Client: This site poses a mixed chemical problem. Its helices set carboxylates close to lysines, with polar side chains between them, while aromatic residues and a short loop lie alongside. A binder has to answer the charges, satisfy the polar groups and still find something greasy to pack on. The target is a DUF2785 domain-containing protein from Paenibacillaceae, and the sequence may be only one domain of it.
Target sequence: MHFKLGETNTDSVFTRSFSMLVIPLLIMKHRESPFLSKEQIQQIKEKVFHSLQEERDYRGYDEEKGWAHAIAHAADALDDLAQCSELDKNDLITILDLVYEKMTITDRIYSDGEDERMVRPIISVLNRKMLSQTYVEQWIQSFGDVEKSSEFLPAFKQKNNIKNFLKSLYFRVKFYKVDADLCPTIEHTLFKFEKVYYS
Starting nanobody: EVQLVESGGGLVQAGGSLRLSCAASGFIESIFRTTWYRQAPGKEREWVAAIGTRRLTDYADSVKGRFTISRDNSKNTVYLQMNSLKPEDTAVYYCNVRARTDPGGFSDYWGQGTQVTVSS

A model of the two together, with the target as the first chain:
Amino acid sequence: MHFKLGETNTDSVFTRSFSMLVIPLLIMKHRESPFLSKEQIQQIKEKVFHSLQEERDYRGYDEEKGWAHAIAHAADALDDLAQCSELDKNDLITILDLVYEKMTITDRIYSDGEDERMVRPIISVLNRKMLSQTYVEQWIQSFGDVEKSSEFLPAFKQKNNIKNFLKSLYFRVKFYKVDADLCPTIEHTLFKFEKVYYS
Amino acid sequence: EVQLVESGGGLVQAGGSLRLSCAASGFIESIFRTTWYRQAPGKEREWVAAIGTRRLTDYADSVKGRFTISRDNSKNTVYLQMNSLKPEDTAVYYCNVRARTDPGGFSDYWGQGTQVTVSS
């Protein structure tokens, strides 16, 4: 029976991508006319958080485009979840920390707009008005305080990811009407990475 | 199996202080975040304070300036220092930890709670 190849008609990679694509639409409809229970929202939240926390799935992937699409889908899902009233302060803090972890990786430089996609859930968290401006400022500042690898290439890759993310965040905060004034904090954090060029 | 043990609760007069502890037993590879919640009888559970992996902290407005959350990395323990206690602070205090305990990812763990009673 080698003609059948052992695959089913349901492509597991396609099904996984389809589920992540459906989550934003599902959450959007829930926000318009609530129909999911708090428990169902919690289950969806954990699915999305798990997909971002499973480094095995991302680190073992050699296809850069597959990696970029997985991060982009997760960013969209985080953005939709951040807008759900069912997520509390604790959940919004978790979203910020997940984005921090993904934007501070050392094993590759993002090149497919992942930084711009990951800014979206941050803006949504800010618009929830549940986190203090002091906390958000500390979170931004922490990008300047990452523990640096003793090896050049991992440190270089991490630095590039951080700089790109902070520049994308800066643009949205400066030119998008966000109530909190975060531009000085982002500027000071970015300056920590540019001392050689400006001294 | 991971268990969280809250301690340090008790009865205290208004204006007094208590220090709550949240200690984890069992294997924990890493802690992502620790959060204190509280619940008074007949009321909804209230978020109180949280501390993340980089010592980032935030507080509910009702406790800001009076409560301080901190972490002892050597003991894998999180503390909530509660000063200037008011009768309104009377509640069961719960610790919630998001932690990695296996290679599969992070999960949320809850303690059983510790009673804090503030008398006038």

Consultant: The starting nanobody is our first template, and residues are numbered sequentially along each chain. Structures and verdicts alike are computed, not measured, so whether any of these designs really binds is unknown. A swap enters the template only when the predictions rank it higher.

Client: Round one is F32R/R54P/T57S. Binder F32, in CDR1, packs on target T94, D97, L98 and E101. Binder R54, in CDR2, forms a salt bridge with target D97, hydrogen-bonds to S142 and packs on Y100 and S142. Its neighbour T57 only grazes target Y135 and Q138. Should the trio go into the affinity-maturation round?

Consultant: Optional; predicted binding seems unaffected, and the template stays as it is. R32 now forms a salt bridge with target D97, and so does the unchanged binder R33. P54 has no lasting contact, and S57 just brushes Y135. Plausibly, the new charge pairs with D97 make up for the one lost at 54.

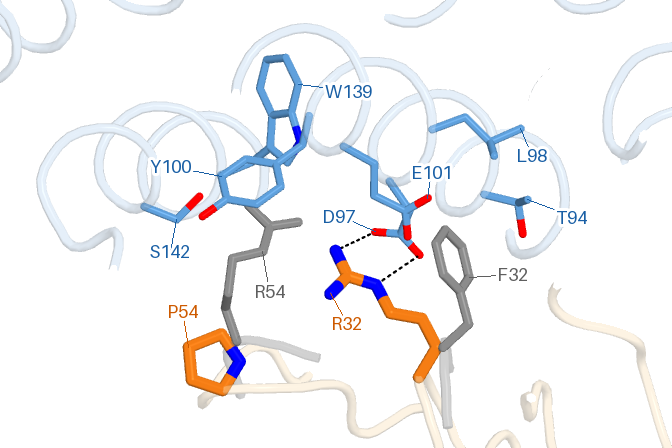
F32R and R54P beside target residues including D97, Y100 and S142, with the old side chains gray, the new ones orange and the target's residues blue. These views use one predicted model apiece and draw its polar contacts as dashes; some don't hold up in repeat predictions, and the text doesn't count them.

Client: Round two is R54F/F106H. Binder R54 still has its salt bridge with target D97 and its contacts with Y100 and S142. Binder F106, in CDR3, packs on target Q53. How is the predicted favourability of binding affected?

Consultant: It goes down, by a wide margin, and the template is unchanged. The model finds no placement it trusts, so there are no new contacts to read. A bulky, greasy ring may sit badly beside the carboxylate of D97, but the round can't divide the loss between the two swaps.

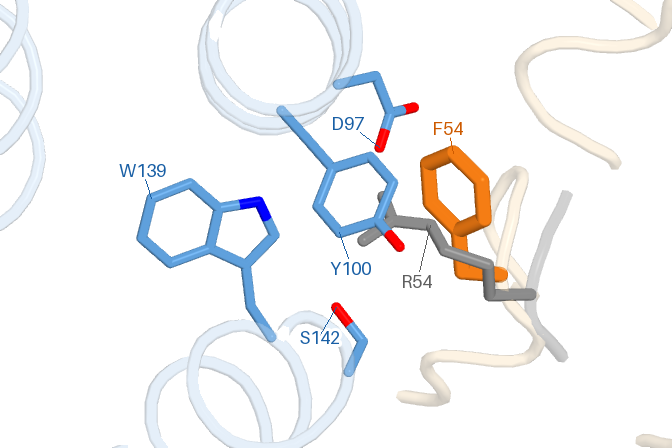
R54F, shown with target D97, Y100, W139 and S142.

Client: Round three is G104E, in CDR3. Binder G104 makes only slight contact with target E54 and R56. Does the swap reduce the binder's predicted affinity?

Consultant: No, it leaves it about as is, and the template stays put. E104 makes only a light contact with target H50. The likely reason is simple: the new side chain gains little and gives up little.

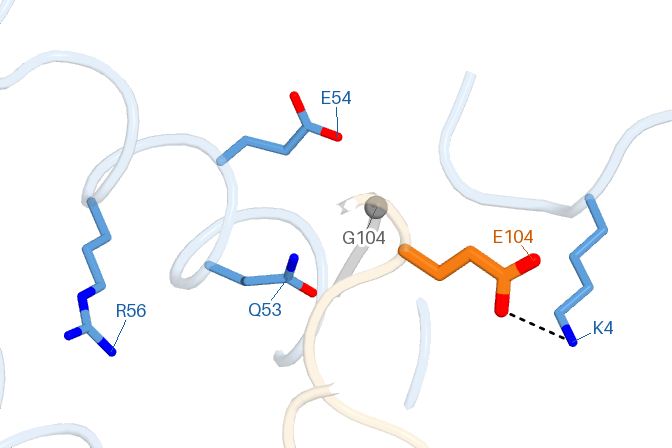
G104E, shown with target K4, Q53, E54 and R56.

Client: Round four is P103G, next door in the same loop. Binder P103 also touches target E54 and R56 only lightly. What is its impact on predicted binding strength?

Consultant: Predicted binding strength increases, plainly, and G103 joins the template. The contacts don't explain why. G103 has no steady contact of its own, and several others disappear: binder F32 with target E101, N96 with N90, and R100 with the backbone of Q53. Glycine is more flexible than proline, so the loop may simply settle more easily.

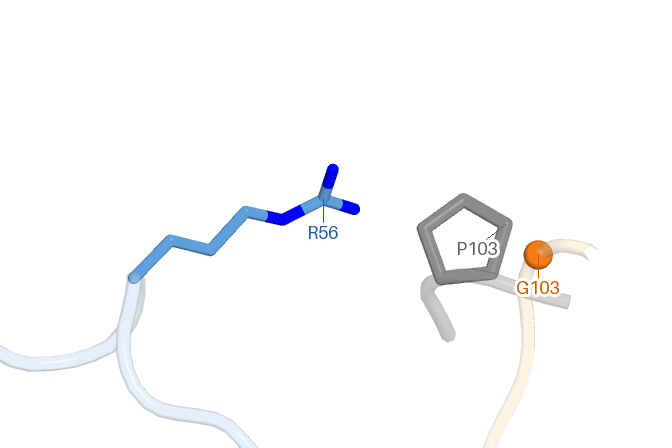
P103G, shown with target R56.

Client: Round five, on the template with G103, is R33K/Y59L. Binder R33, in CDR1, packs on target N90 and hydrogen-bonds to T94. Binder Y59, at the end of CDR2, just touches target K89. Does the pair leave predicted binding unchanged?

Consultant: No, it goes down, and by a lot, so the template holds. Again the model commits to no placement. Without one, the contacts can't explain the drop, and nothing here separates the two swaps.

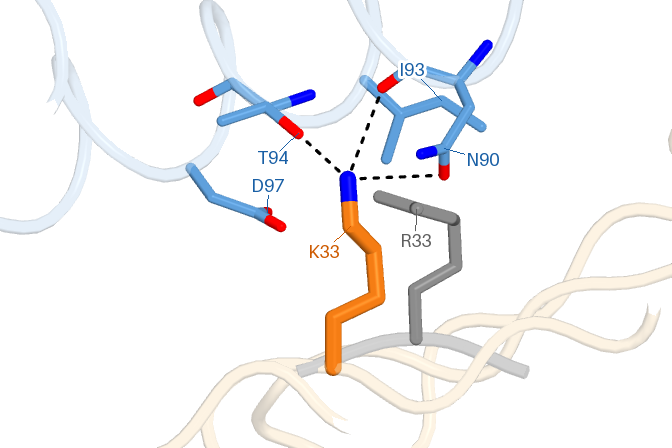
R33K, shown with target N90, I93, T94 and D97.

Client: Round six is D58E/G104N. Binder D58, in CDR2, forms a salt bridge with target K89, packs on K89 and Y135, and hydrogen-bonds to both the side chain and the backbone of S132. Binder G104 has no steady contact now. Should we expect the binder to improve?

Consultant: Yes, a plain improvement is predicted, and both swaps enter the template. E58 gives up the salt bridge with target K89 but keeps its hydrogen bonds to S132 and its packing on Y135, and it now packs on S132 too. N104 still has no steady contact. Keeping the carboxylate probably preserves the link to S132, though the gain can't be credited to either swap alone.

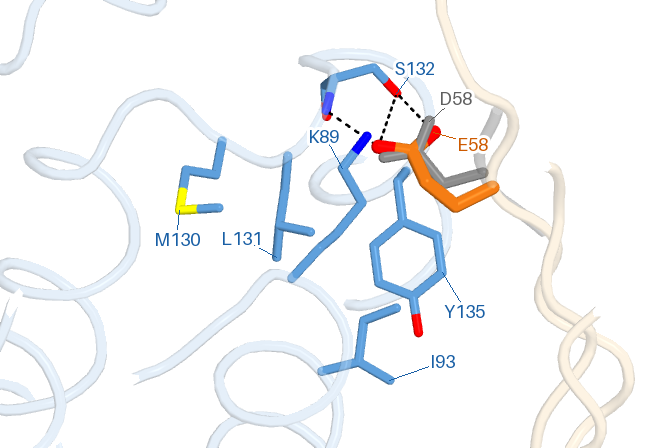
D58E, shown with target residues including K89, S132 and Y135.

Client: Round seven is G105R, in CDR3. Binder G105 lies lightly against target H50. Should it go into the affinity-maturation round?

Consultant: Optional; predicted binding seems unaffected, and the template keeps G105. R105 packs on target H50 more fully. That extra contact may be offset by the cost of holding a long, flexible side chain in place.

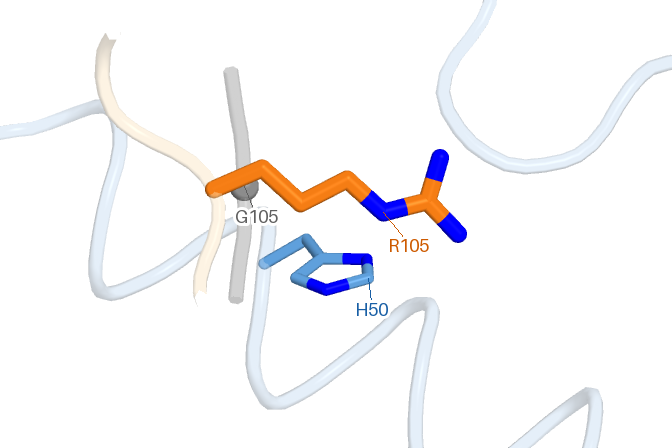
G105R, shown with target H50.

Client: Round eight is R54F/F106N. In the template, binder R54 has its salt bridge with target D97 and its contacts with Y100 and S142, and F106 packs on Q53. How is predicted favourability affected?

Consultant: It goes down sharply, and the template stands. No trustworthy placement emerges, as when F54 came with H106. The common element is F54, and a greasy ring beside D97 remains a reasonable suspect. But F106 is replaced both times, so neither position is isolated.

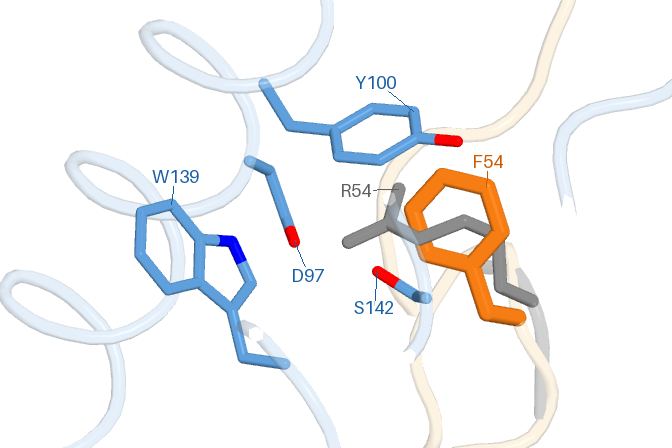
R54F, shown with target D97, Y100, W139 and S142.

Client: Round nine is E29R, in CDR1. Binder E29 makes a light contact with target R56. Does the swap reduce predicted affinity?

Consultant: Yes, it plainly reduces it, and E29 stays in the template. R29 has no steady contact, although binder N104 now packs on target E54. The swap puts a positive charge where a negative one faced the arginine, so lost attraction is the likely cause.

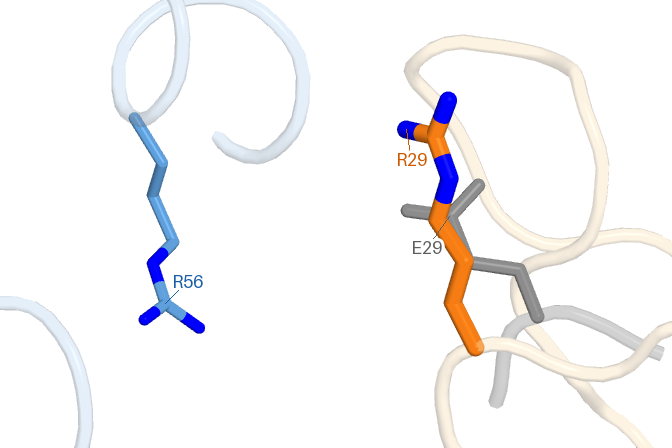
E29R, shown with target R56.

Client: Round ten is L56I, in CDR2. Binder L56 packs on target Y135, Q138 and W139. What is the impact on predicted binding strength?

Consultant: It decreases, plainly, and the template keeps L56. I56 packs on the same three residues, but binder R33 loses its hydrogen bonds to target N90. Isoleucine branches closer to the backbone than leucine does, so it may fill this greasy spot less well.

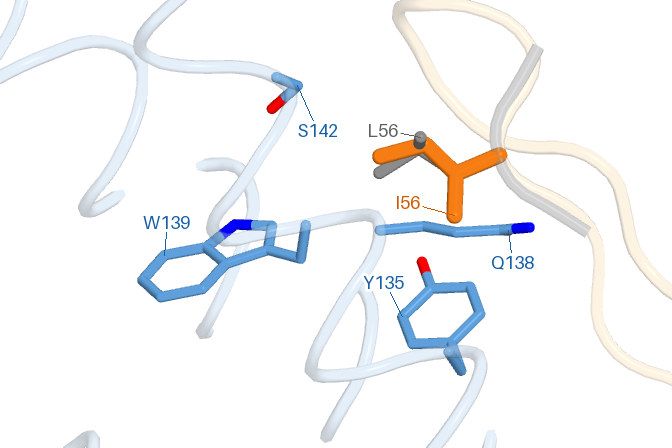
L56I, shown with target Y135, Q138, W139 and S142.

Client: Round eleven is R33F/R98K. Binder R33 packs on target N90 and hydrogen-bonds to N90 and T94. Binder R98, in CDR3, forms a salt bridge with target E46. Does the pair leave predicted binding unchanged?

Consultant: No, it goes down, plainly, and the template is unchanged. F33 still packs on target N90 but makes no hydrogen bonds, and K98 only skims E46 and T94. A stiff ring may suit position 33 poorly, but the round doesn't show which swap matters.

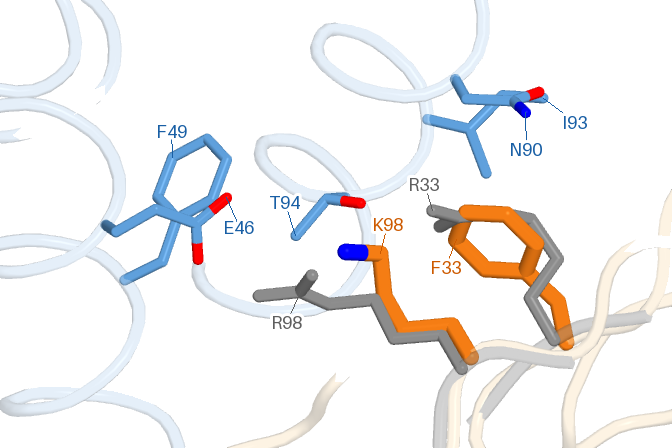
R33F and R98K, shown with target residues including E46, N90 and T94.

Client: Round twelve is R33M/G52A/R100V. Binder R33 has the contacts just described. G52, in CDR2, touches nothing steadily. Binder R100, in CDR3, packs on target R56, with like charges close together. Should we expect the binder to improve?

Consultant: Yes, a plain improvement is predicted, and all three swaps join the template. M33 packs on target N90 and I93, A52 lightly touches I93 and Y135, and V100 packs on Q53. Binder R98 loses its salt bridge with target E46 and now sits near K45. Removing the clash of charges between binder R100 and target R56 probably helps, but the three swaps were never tested apart.

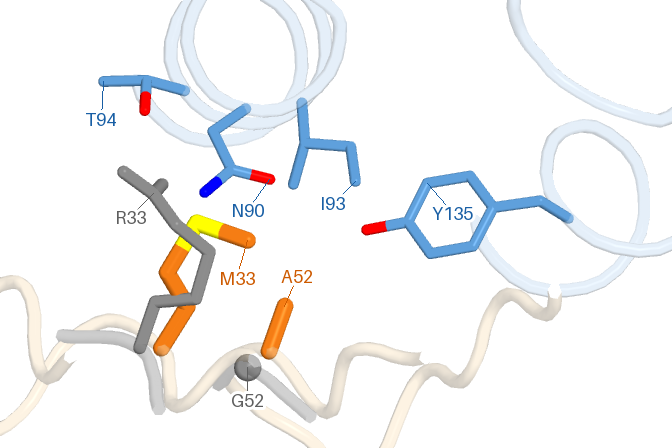
R33M and G52A, shown with target N90, I93, T94 and Y135.

Client: Round thirteen is T57A/E58Y, in CDR2. The backbone of binder T57 hydrogen-bonds to target Q138. Binder E58 hydrogen-bonds to target S132, side chain and backbone, and packs on S132 and Y135. Should the pair go into the affinity-maturation round?

Consultant: No; it seems to undermine predicted binding, plainly, and the template stays. Y58 actually spreads wider, packing on target K89, L131, S132 and Y135 and hydrogen-bonding to the backbone of M130 and S132. A57 only grazes Y135 and Q138. Contact alone doesn't explain the drop; perhaps position 58 favors a carboxylate over a neutral ring.

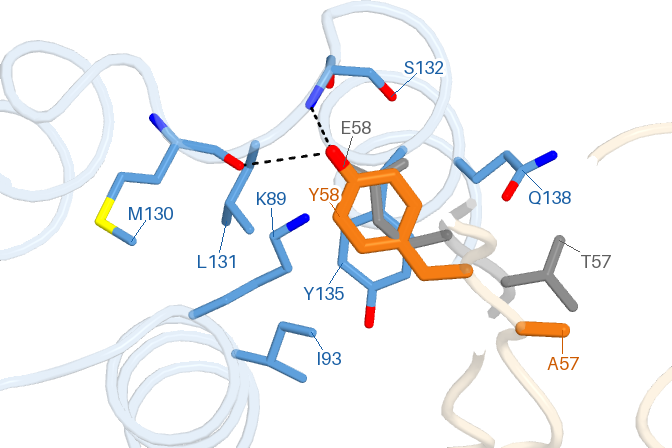
T57A and E58Y, shown with target residues including K89, S132, Y135 and Q138.

Client: Round fourteen is T35H/R54P/V100T. Binder T35, in CDR1, hydrogen-bonds to target N90. R54 holds D97, Y100 and S142 as before, and V100 packs on Q53. How is predicted favourability affected?

Consultant: It goes down by a large margin, and the template holds. The model settles on no placement. P54 cost nothing overall in round one, in other company, so it is hard to blame alone. The larger histidine may crowd position 35, but that is only a guess.

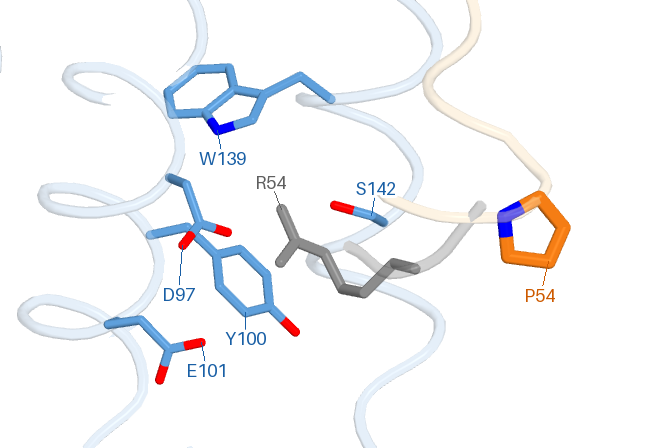
R54P laid onto the earlier design's pose, with target residues including D97, Y100 and S142.

Client: Round fifteen is F32D/R54Q. Binder F32 now packs on target I93, T94 and D97, and R54 keeps its usual contacts with D97, Y100 and S142. Does the pair reduce predicted affinity?

Consultant: No, it leaves it about as is, and the template doesn't change. D32 hydrogen-bonds to target T94 but sits near the like charge of D97. Q54 loses the salt bridge yet hydrogen-bonds to Y100 and still packs on Y100 and S142. Those polar contacts may offset the lost charge pair.

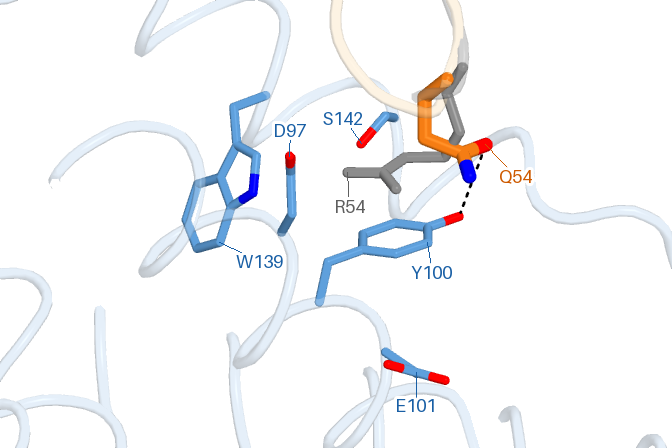
R54Q, shown with target residues including D97, Y100 and S142.

Client: Which design finishes on top?

Consultant: The template from round twelve, carrying R33M, G52A, D58E, R100V, P103G and G104N. It is predicted to be far better than the start.
Final design: EVQLVESGGGLVQAGGSLRLSCAASGFIESIFMTTWYRQAPGKEREWVAAIATRRLTEYADSVKGRFTISRDNSKNTVYLQMNSLKPEDTAVYYCNVRAVTDGNGFSDYWGQGTQVTVSS

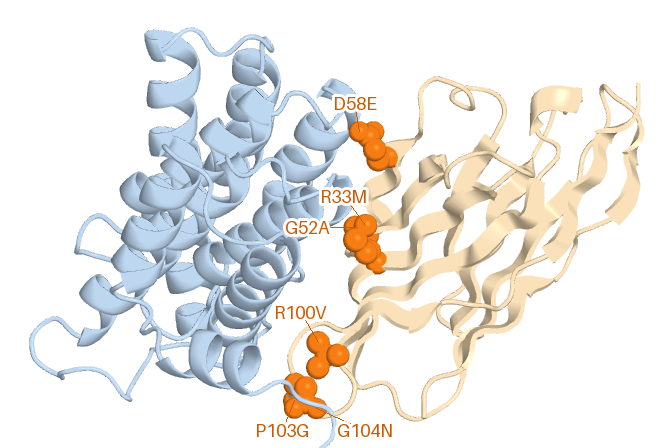
The whole final complex, with the target pale blue, the binder pale orange and the side chains that differ from the start as orange spheres.

Client: So what does this target want from a binder?

Consultant: The predictions favor a greasy anchor at binder position 56, against target Y135, Q138 and W139. Leucine does this better than isoleucine, even though both touch the same residues. At 58 they favor a carboxylate that reaches S132; glutamate arrived in a winning pair, and tyrosine in a losing one. At 29, keep the negative charge near target R56.

Position 33 seems to suit a flexible, greasy methionine against N90 and I93. Lysine and phenylalanine both sat in losing pairs, so that lesson is provisional. At 100, a small greasy valine on Q53 looks better than an arginine facing R56, again without an isolated test. Glycine at 103 has the cleanest support, since it was swapped alone, though its contacts don't say why it helps.

Some positions are forgiving. Position 32 accepts arginine or aspartate in combinations, 104 takes glutamate, and 105 takes arginine, all without predicted gain. R54 makes fine contacts with D97, Y100 and S142, yet glutamine or proline can stand in when position 32 changes too.

Avoid phenylalanine at 54 together with a polar replacement for F106, since both such pairs fail badly. Be wary of disturbing T35, which hydrogen-bonds to N90; its only replacement came in a failed trio. Above all, count contacts with caution: here, more touching doesn't always mean better predicted binding.